User: What surface does this nanobody cover on its target, a DUF4890 domain-containing protein from Flavobacterium sp.?

Target: MKNSTLFIMVFLATVSTGFAQKATSDQQALALTEKMQTQIKFNDDTKAKVYAINLDFIVKTQQLRDSDAGKAQKFKSLKSYDDKRATELKKVLTPSEYKLFETFREENREEMKQRYKDRKNE

Starting nanobody: QVQLVESGGGLVQAGGSLRLSCAASGFISSIHLAWWYRQAPGKEREWVAAIIWRLDTAWYADSVKGRFTISRDNAKNTVYLQMNSLKPEDTAVYYCNVLARNRAGRFENYWGQGTQVTVSA

The two are predicted to dock like this:
């Protein structure tokens, strides 16, 4: 749980730095969805549904990042948004696709933790 | 309140063309994603096409690729489905669905009531 919250905050900060100055939420949602499609191999009907779920998540996390909420509240809200995203994805992915999503979700968390550690050592 | 109204359905011979429209009215702050779905009698509703509004990026069900084109007119808050080379199996009620922000800034899905397309052999 706490590792997931740290990953989400680091993920948001990293994505915002690399994308947010130039990319819209729609572009970020499409890029994320296409990455997931490559990893999970869901069809194009599923792609549209996953895109909508990712867009909602990205918009909510961007609004949260830009808000005046305190750090503890931001972590709690991010976990809630991430949990909701996973719940919605479970409804549109097959059981095998969802298992792949959970596998890649954990790998993505570890990658983002490593990028955060590398940035701190600079 | 937001209302979606589909139009452009009708009876057409196989090989013909139709252009469906779905106009959003009422309070919408922005549209982000639009879909067309269809449902033939006695069958489950199936997805046809989707478009990302701001990117003008679209994709399609395999059964309609190369024959159907989804497009949008941002000024009119209207999504279109150009249907060419129509086949009897395209016969269905066609529904539009739009993901848009409401007055409170939350995303909501809005559905139209549907328009009948009938393709005769």

Advisor: The modelled site is helical and mixes hydrophobic side chains with charged and polar ones, although the starting design has no reliable placement. Every structure and binding outcome here is computed, not measured. Numbering runs sequentially along each chain, without an antibody scheme.

User: Each round makes replacements in the best nanobody so far, the working design. Tell me what I52→V/F107→L does to affinity.

Advisor: It lowers predicted affinity. Both hydrophobic side chains shrink, in CDR2 and CDR3 respectively, but neither design docks convincingly, so contacts cannot explain the drop.

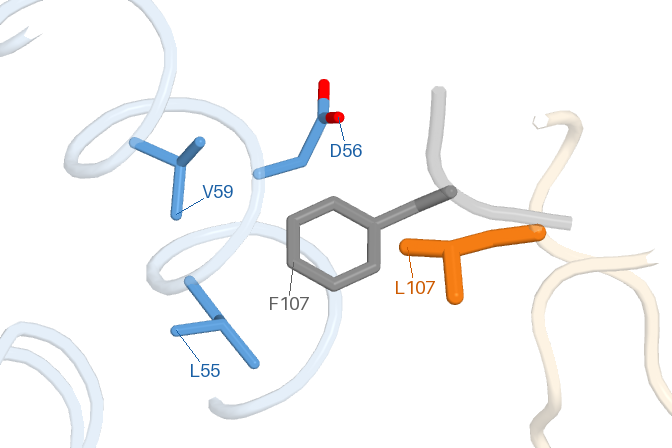
F107→L is shown near target L55, D56 and V59, with the old side chain gray, the new one orange and target residues blue. Each close-up shows one of several predicted models, with close polar atoms joined by dashes; the description keeps to bonds found in a majority of the models.

User: Does L33→R/T57→S reduce the binder's hold?

Advisor: Yes, the predicted hold is reduced. CDR1 gains a positive charge and CDR2 loses a methyl group. There is still no dependable pose to interpret, and the starting sequence stays.

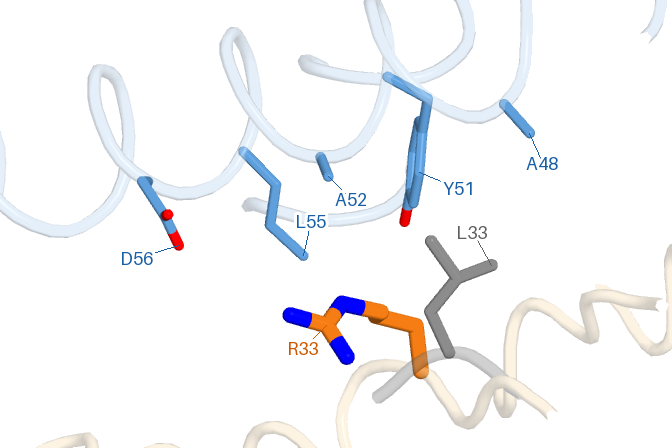
L33→R is shown with target Y51, A52 and L55.

User: Is the R106→E variant worse at binding than the working design?

Advisor: No, it is predicted to be better, and it becomes the working design. A credible pose appears, yet this CDR3 glutamate makes no consistent target contact. Reversing the charge may improve the local electrostatics.

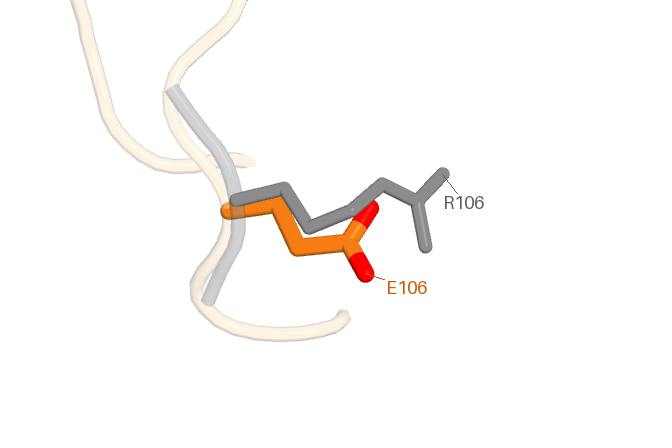
R106→E is shown with no target residue close enough to draw.

User: Give me a call on I52→A/L55→Y: keep, cut or indifferent?

Advisor: Cut; predicted binding worsens greatly. In CDR2, I52 rests against target L30 and Y51, and binder L55 against target D26, Q27 and L30. Shrinking one while enlarging the other leaves no reliable pose, and either could be responsible.

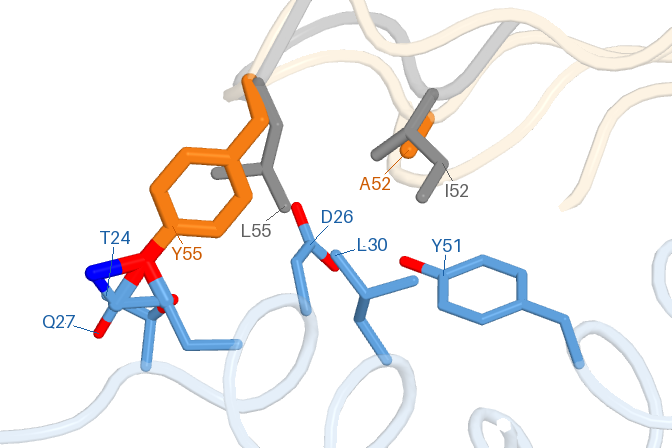
I52→A/L55→Y is shown with target D26, Q27, L30 and Y51.

User: Is R54→Q/F107→H a stronger or weaker binder?

Advisor: Much weaker, as modelled. Beforehand, CDR2's R54 only grazes target D26, while binder F107 lies against target L55, D56 and V59. Afterwards the placement is uncertain. Polar histidine may suit that partly hydrophobic patch poorly, though its effect is not isolated.

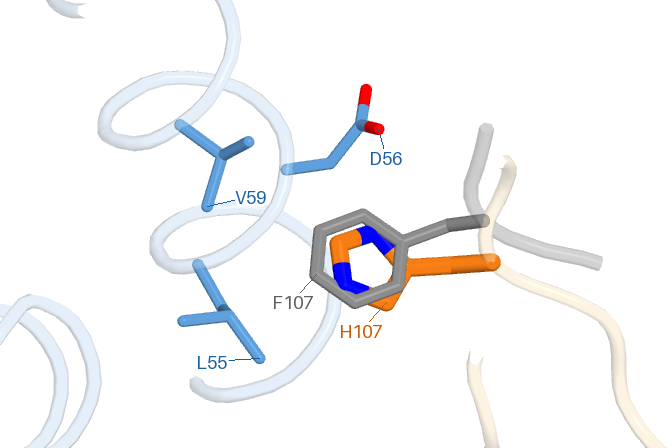
F107→H is shown with target L55, D56 and V59.

User: F107→Y would impair recognition of the target. True?

Advisor: True, predicted recognition is severely impaired. The phenylalanine's packing against target L55, D56 and V59 gives way to an unsettled pose. Tyrosine adds only a hydroxyl, suggesting that the ring's surroundings are unforgiving in this particular design.

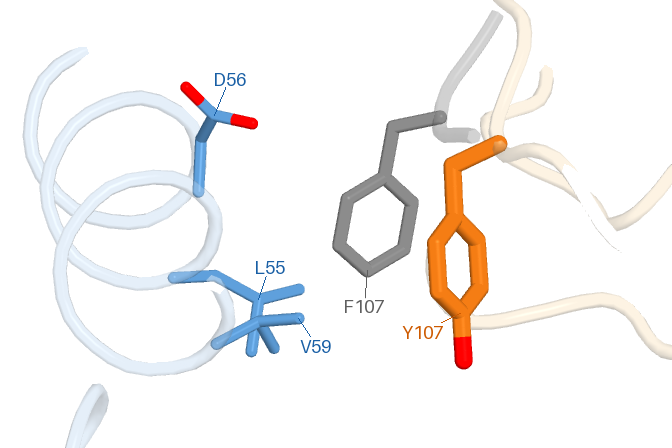
F107→Y is laid onto the earlier design's pose beside target L55, D56 and V59.

User: What does W59→Y/F107→W do to affinity?

Advisor: It lowers computed affinity sharply. CDR2's W59 spreads its broad ring over target D44, K47 and A48. With a smaller ring there and a larger one at binder position 107, docking becomes unreliable, and the two effects cannot be separated.

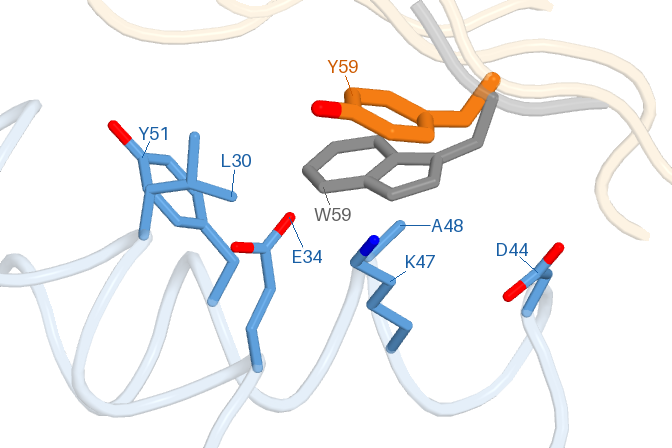
W59→Y is laid onto the earlier design's pose near target D44, K47 and A48.

User: Does L33→M/F107→Y loosen the hold?

Advisor: Yes, the modelled hold is far weaker. CDR1's L33 sits against target Y51 and A52, whereas the variant has no trustworthy placement. F107→Y already does comparable harm alone, so this says little about methionine.

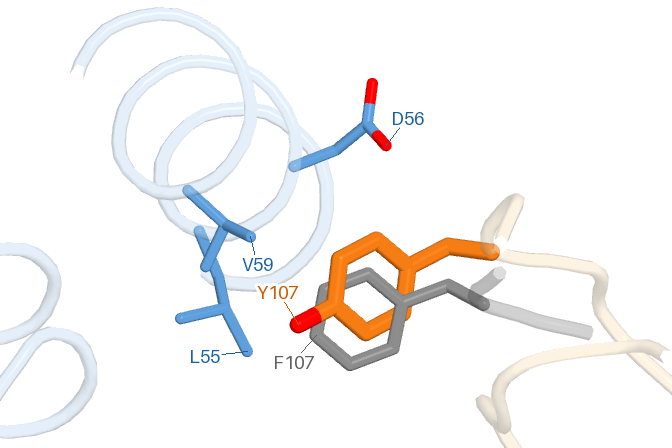
F107→Y appears beside target L55, D56 and V59.

User: Is the L33→V variant worse at binding?

Advisor: No, predicted binding is better, and valine joins the working design. It still meets target Y51 but no longer reaches target A52. A compact hydrophobic side chain may let CDR1 settle more comfortably, although the contacts alone do not explain the gain.

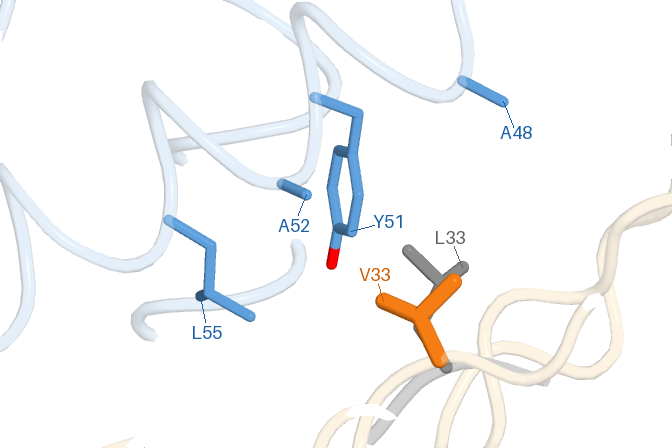
L33→V is shown with target A48, Y51, A52 and L55.

User: Keep, cut or indifferent on W35→Y/F107→W?

Advisor: Cut; expected binding is far worse. CDR1's W35 covers target A48 and A52, whose small side chains leave room for a large ring. Changing it along with binder F107 disturbs both packing sites, and no convincing pose remains. Neither replacement can be singled out.

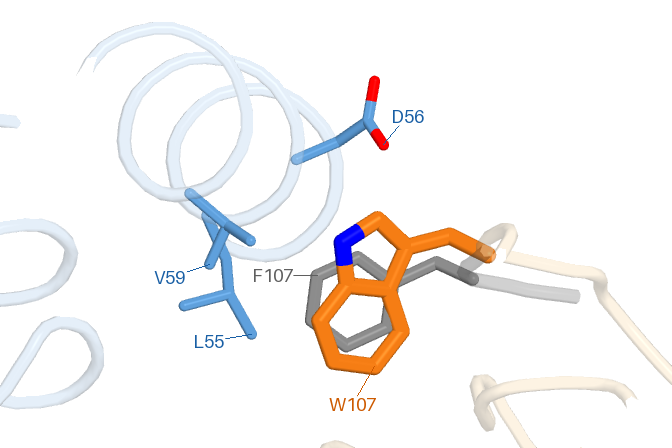
F107→W is shown with target L55, D56 and V59.

User: Is I52→A/L99→R stronger or weaker than the working design?

Advisor: Much stronger in the prediction, and both replacements carry forward. CDR3's L99 only brushes target A52 and L55, whereas arginine forms a salt bridge with target D56. Binder A52 keeps target Y51 but gives up target L30.

Elsewhere, binder H32 gains a hydrogen bond to target D56, and binder V33 reaches target A52. Binder L55 trades target Q27 for Y51, while binder F107 leaves target L55. The new charge pair is a plausible driver, but this round does not isolate it.

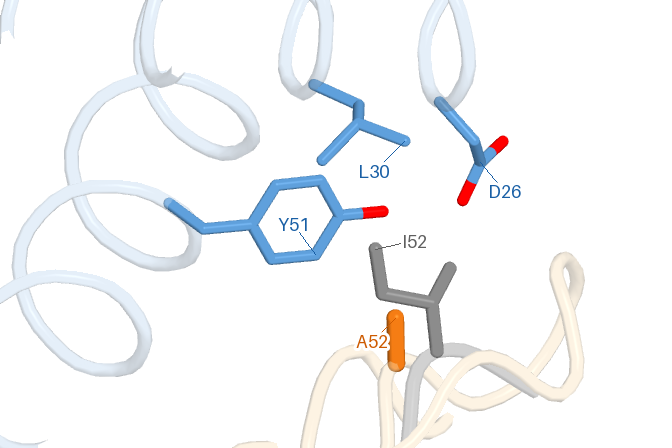
I52→A is shown with target D26, L30 and Y51.

User: D56→P/A104→G in the binder would impair recognition. True?

Advisor: Not true; predicted recognition improves, and both are kept. Neither position, in CDR2 and CDR3 respectively, touches the target steadily before or after. Binder H32 gains packing with target V59 and binder F107 with target K60, while binder W59 loses target L30. Proline restricts a backbone and glycine frees it, so loop shape may be the cause.

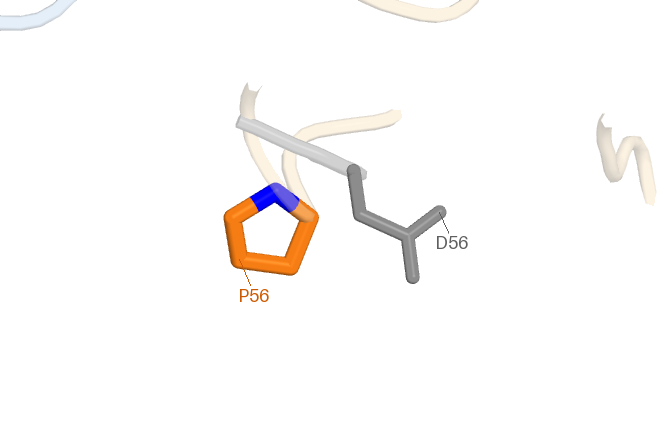
Binder D56→P is shown with no target residue near enough to draw.

User: Tell me what R101→H does to affinity.

Advisor: It lowers predicted affinity, so arginine stays. CDR3's R101 hydrogen-bonds to target Q63, which the shorter histidine apparently cannot reach. Binder R99 and F107 gain some packing, but binder H32 loses its hydrogen bond to target D56 and its contact with V59, and binder W35 leaves target A48.

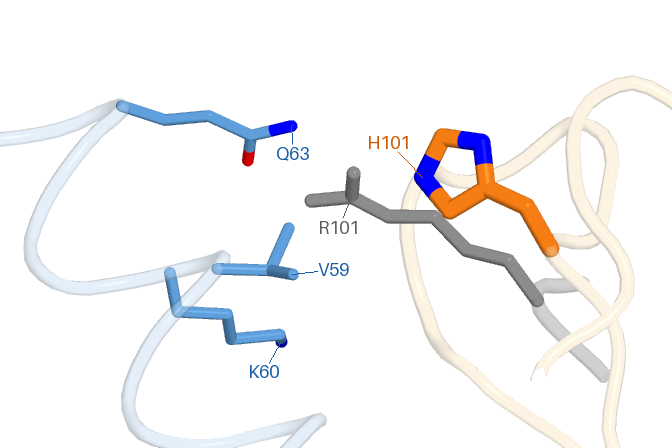
R101→H is shown with target V59, K60 and Q63.

User: Does R54→Y reduce the hold?

Advisor: Yes, the computed hold is reduced. Binder R54 now both lies against target D26 and forms a salt bridge with it. Neutral tyrosine preserves only the packing, so the charge pair probably helps. Binder H32 also slips off target V59.

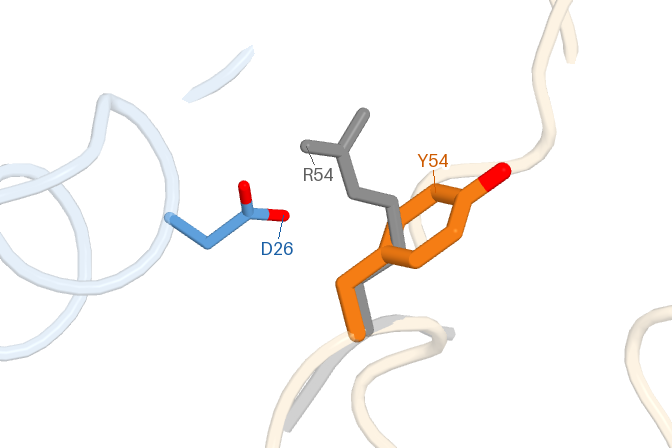
R54→Y is shown with target D26.

User: Is R99→D worse at binding than the working design?

Advisor: Yes, it is predicted to be worse. Binder R99 forms salt bridges with target D56 and E88, while aspartate merely skims target A52 and is probably repelled by those acids. The hydrogen bonds from binder H32 and R101 disappear too.

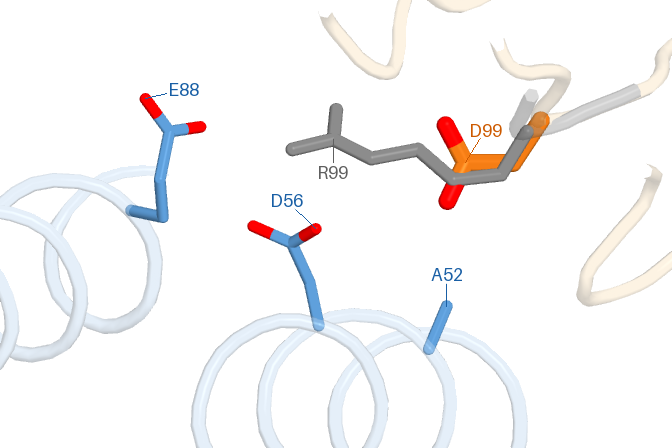
R99→D is shown with target A52, D56 and E88.

User: What is the call on H32→K?

Advisor: Cut; modelled binding worsens greatly. CDR1's H32 nestles against target L55, D56 and V59 and hydrogen-bonds to that aspartate. Lysine retains only target L55, and the binder's links to target E88, Q63 and K60 also go. A flexible positive chain seems a poor substitute for the compact ring.

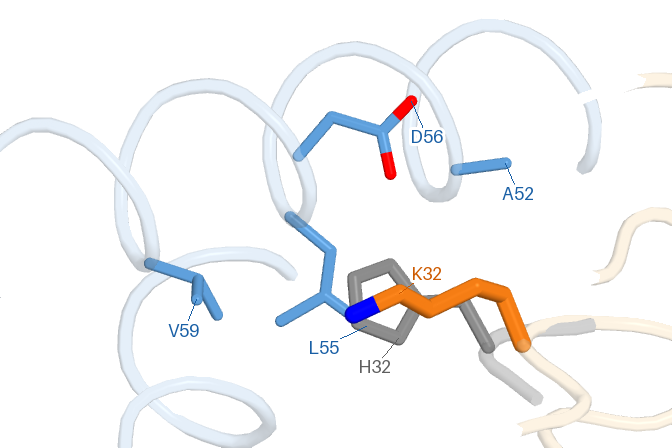
H32→K is shown with target A52, L55, D56 and V59.

User: Is R54→H/F107→Y stronger or weaker?

Advisor: Neither; predicted binding is about on par, and the working design stays. Binder H54 touches target D26 without the salt bridge, and binder Y107 meets target D56 and K60 as phenylalanine does. The ring has different neighbours than when F107→Y is tried alone, which may explain the tolerance, though the two replacements could also offset each other.

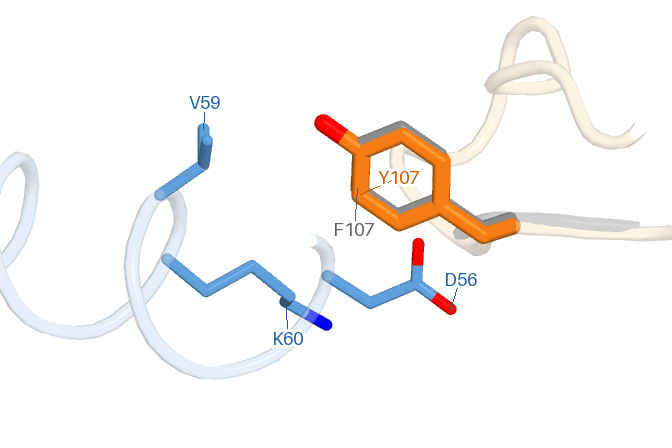
F107→Y is shown with target D56, V59 and K60.

User: R99→L would impair recognition. True?

Advisor: True, predicted recognition suffers badly. Leucine rests on target A52 but cannot pair with target D56 and E88. Binder H32 loses its hydrogen bond and its contact with target V59, and binder W35 loses target A48. This lone reversal supports arginine as a major source of the gain from I52→A/L99→R.

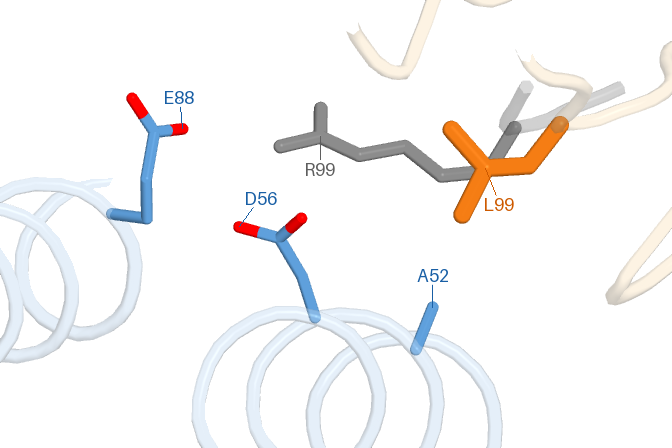
R99→L is shown with target A52, D56 and E88.

User: Which design is best overall?

Advisor: The one carrying L33→V/I52→A/D56→P/L99→R/A104→G/R106→E. Its interface is confidently modelled, and its predicted binding is far better than at the start.

Final sequence: QVQLVESGGGLVQAGGSLRLSCAASGFISSIHVAWWYRQAPGKEREWVAAIAWRLPTAWYADSVKGRFTISRDNAKNTVYLQMNSLKPEDTAVYYCNVRARNRGGEFENYWGQGTQVTVSA

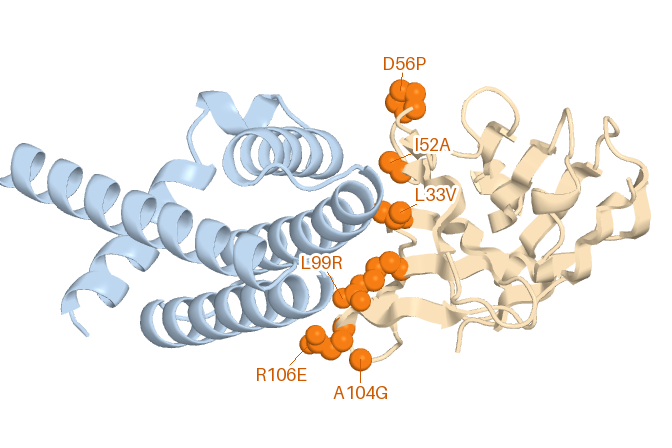
The whole final complex is shown with the target pale blue, the binder pale orange and side chains that differ from the start as orange spheres.

User: What does this target want from a binder?

Advisor: The predictions favor precise partners for target D56: an arginine at binder position 99 that also reaches target E88, and a histidine at binder position 32 that both packs and hydrogen-bonds. Around them, binder R101 bonds to target Q63, binder R54 pairs with target D26, and binder E106 ends up paired with target K60.

For packing, they favor the binder's small V33 and A52, together with its L55, against target Y51. Binder W35, W59 and framework W47 cover the target stretch from D44 to A52, though none is tested alone. Binder position 107 suits phenylalanine, with tyrosine tolerated only in the later design alongside R54→H.

In the binder, they disfavor leucine or aspartate at 99, lysine at 32, histidine at 101 and tyrosine at 54, each of which sacrifices a salt bridge or hydrogen bond to the target.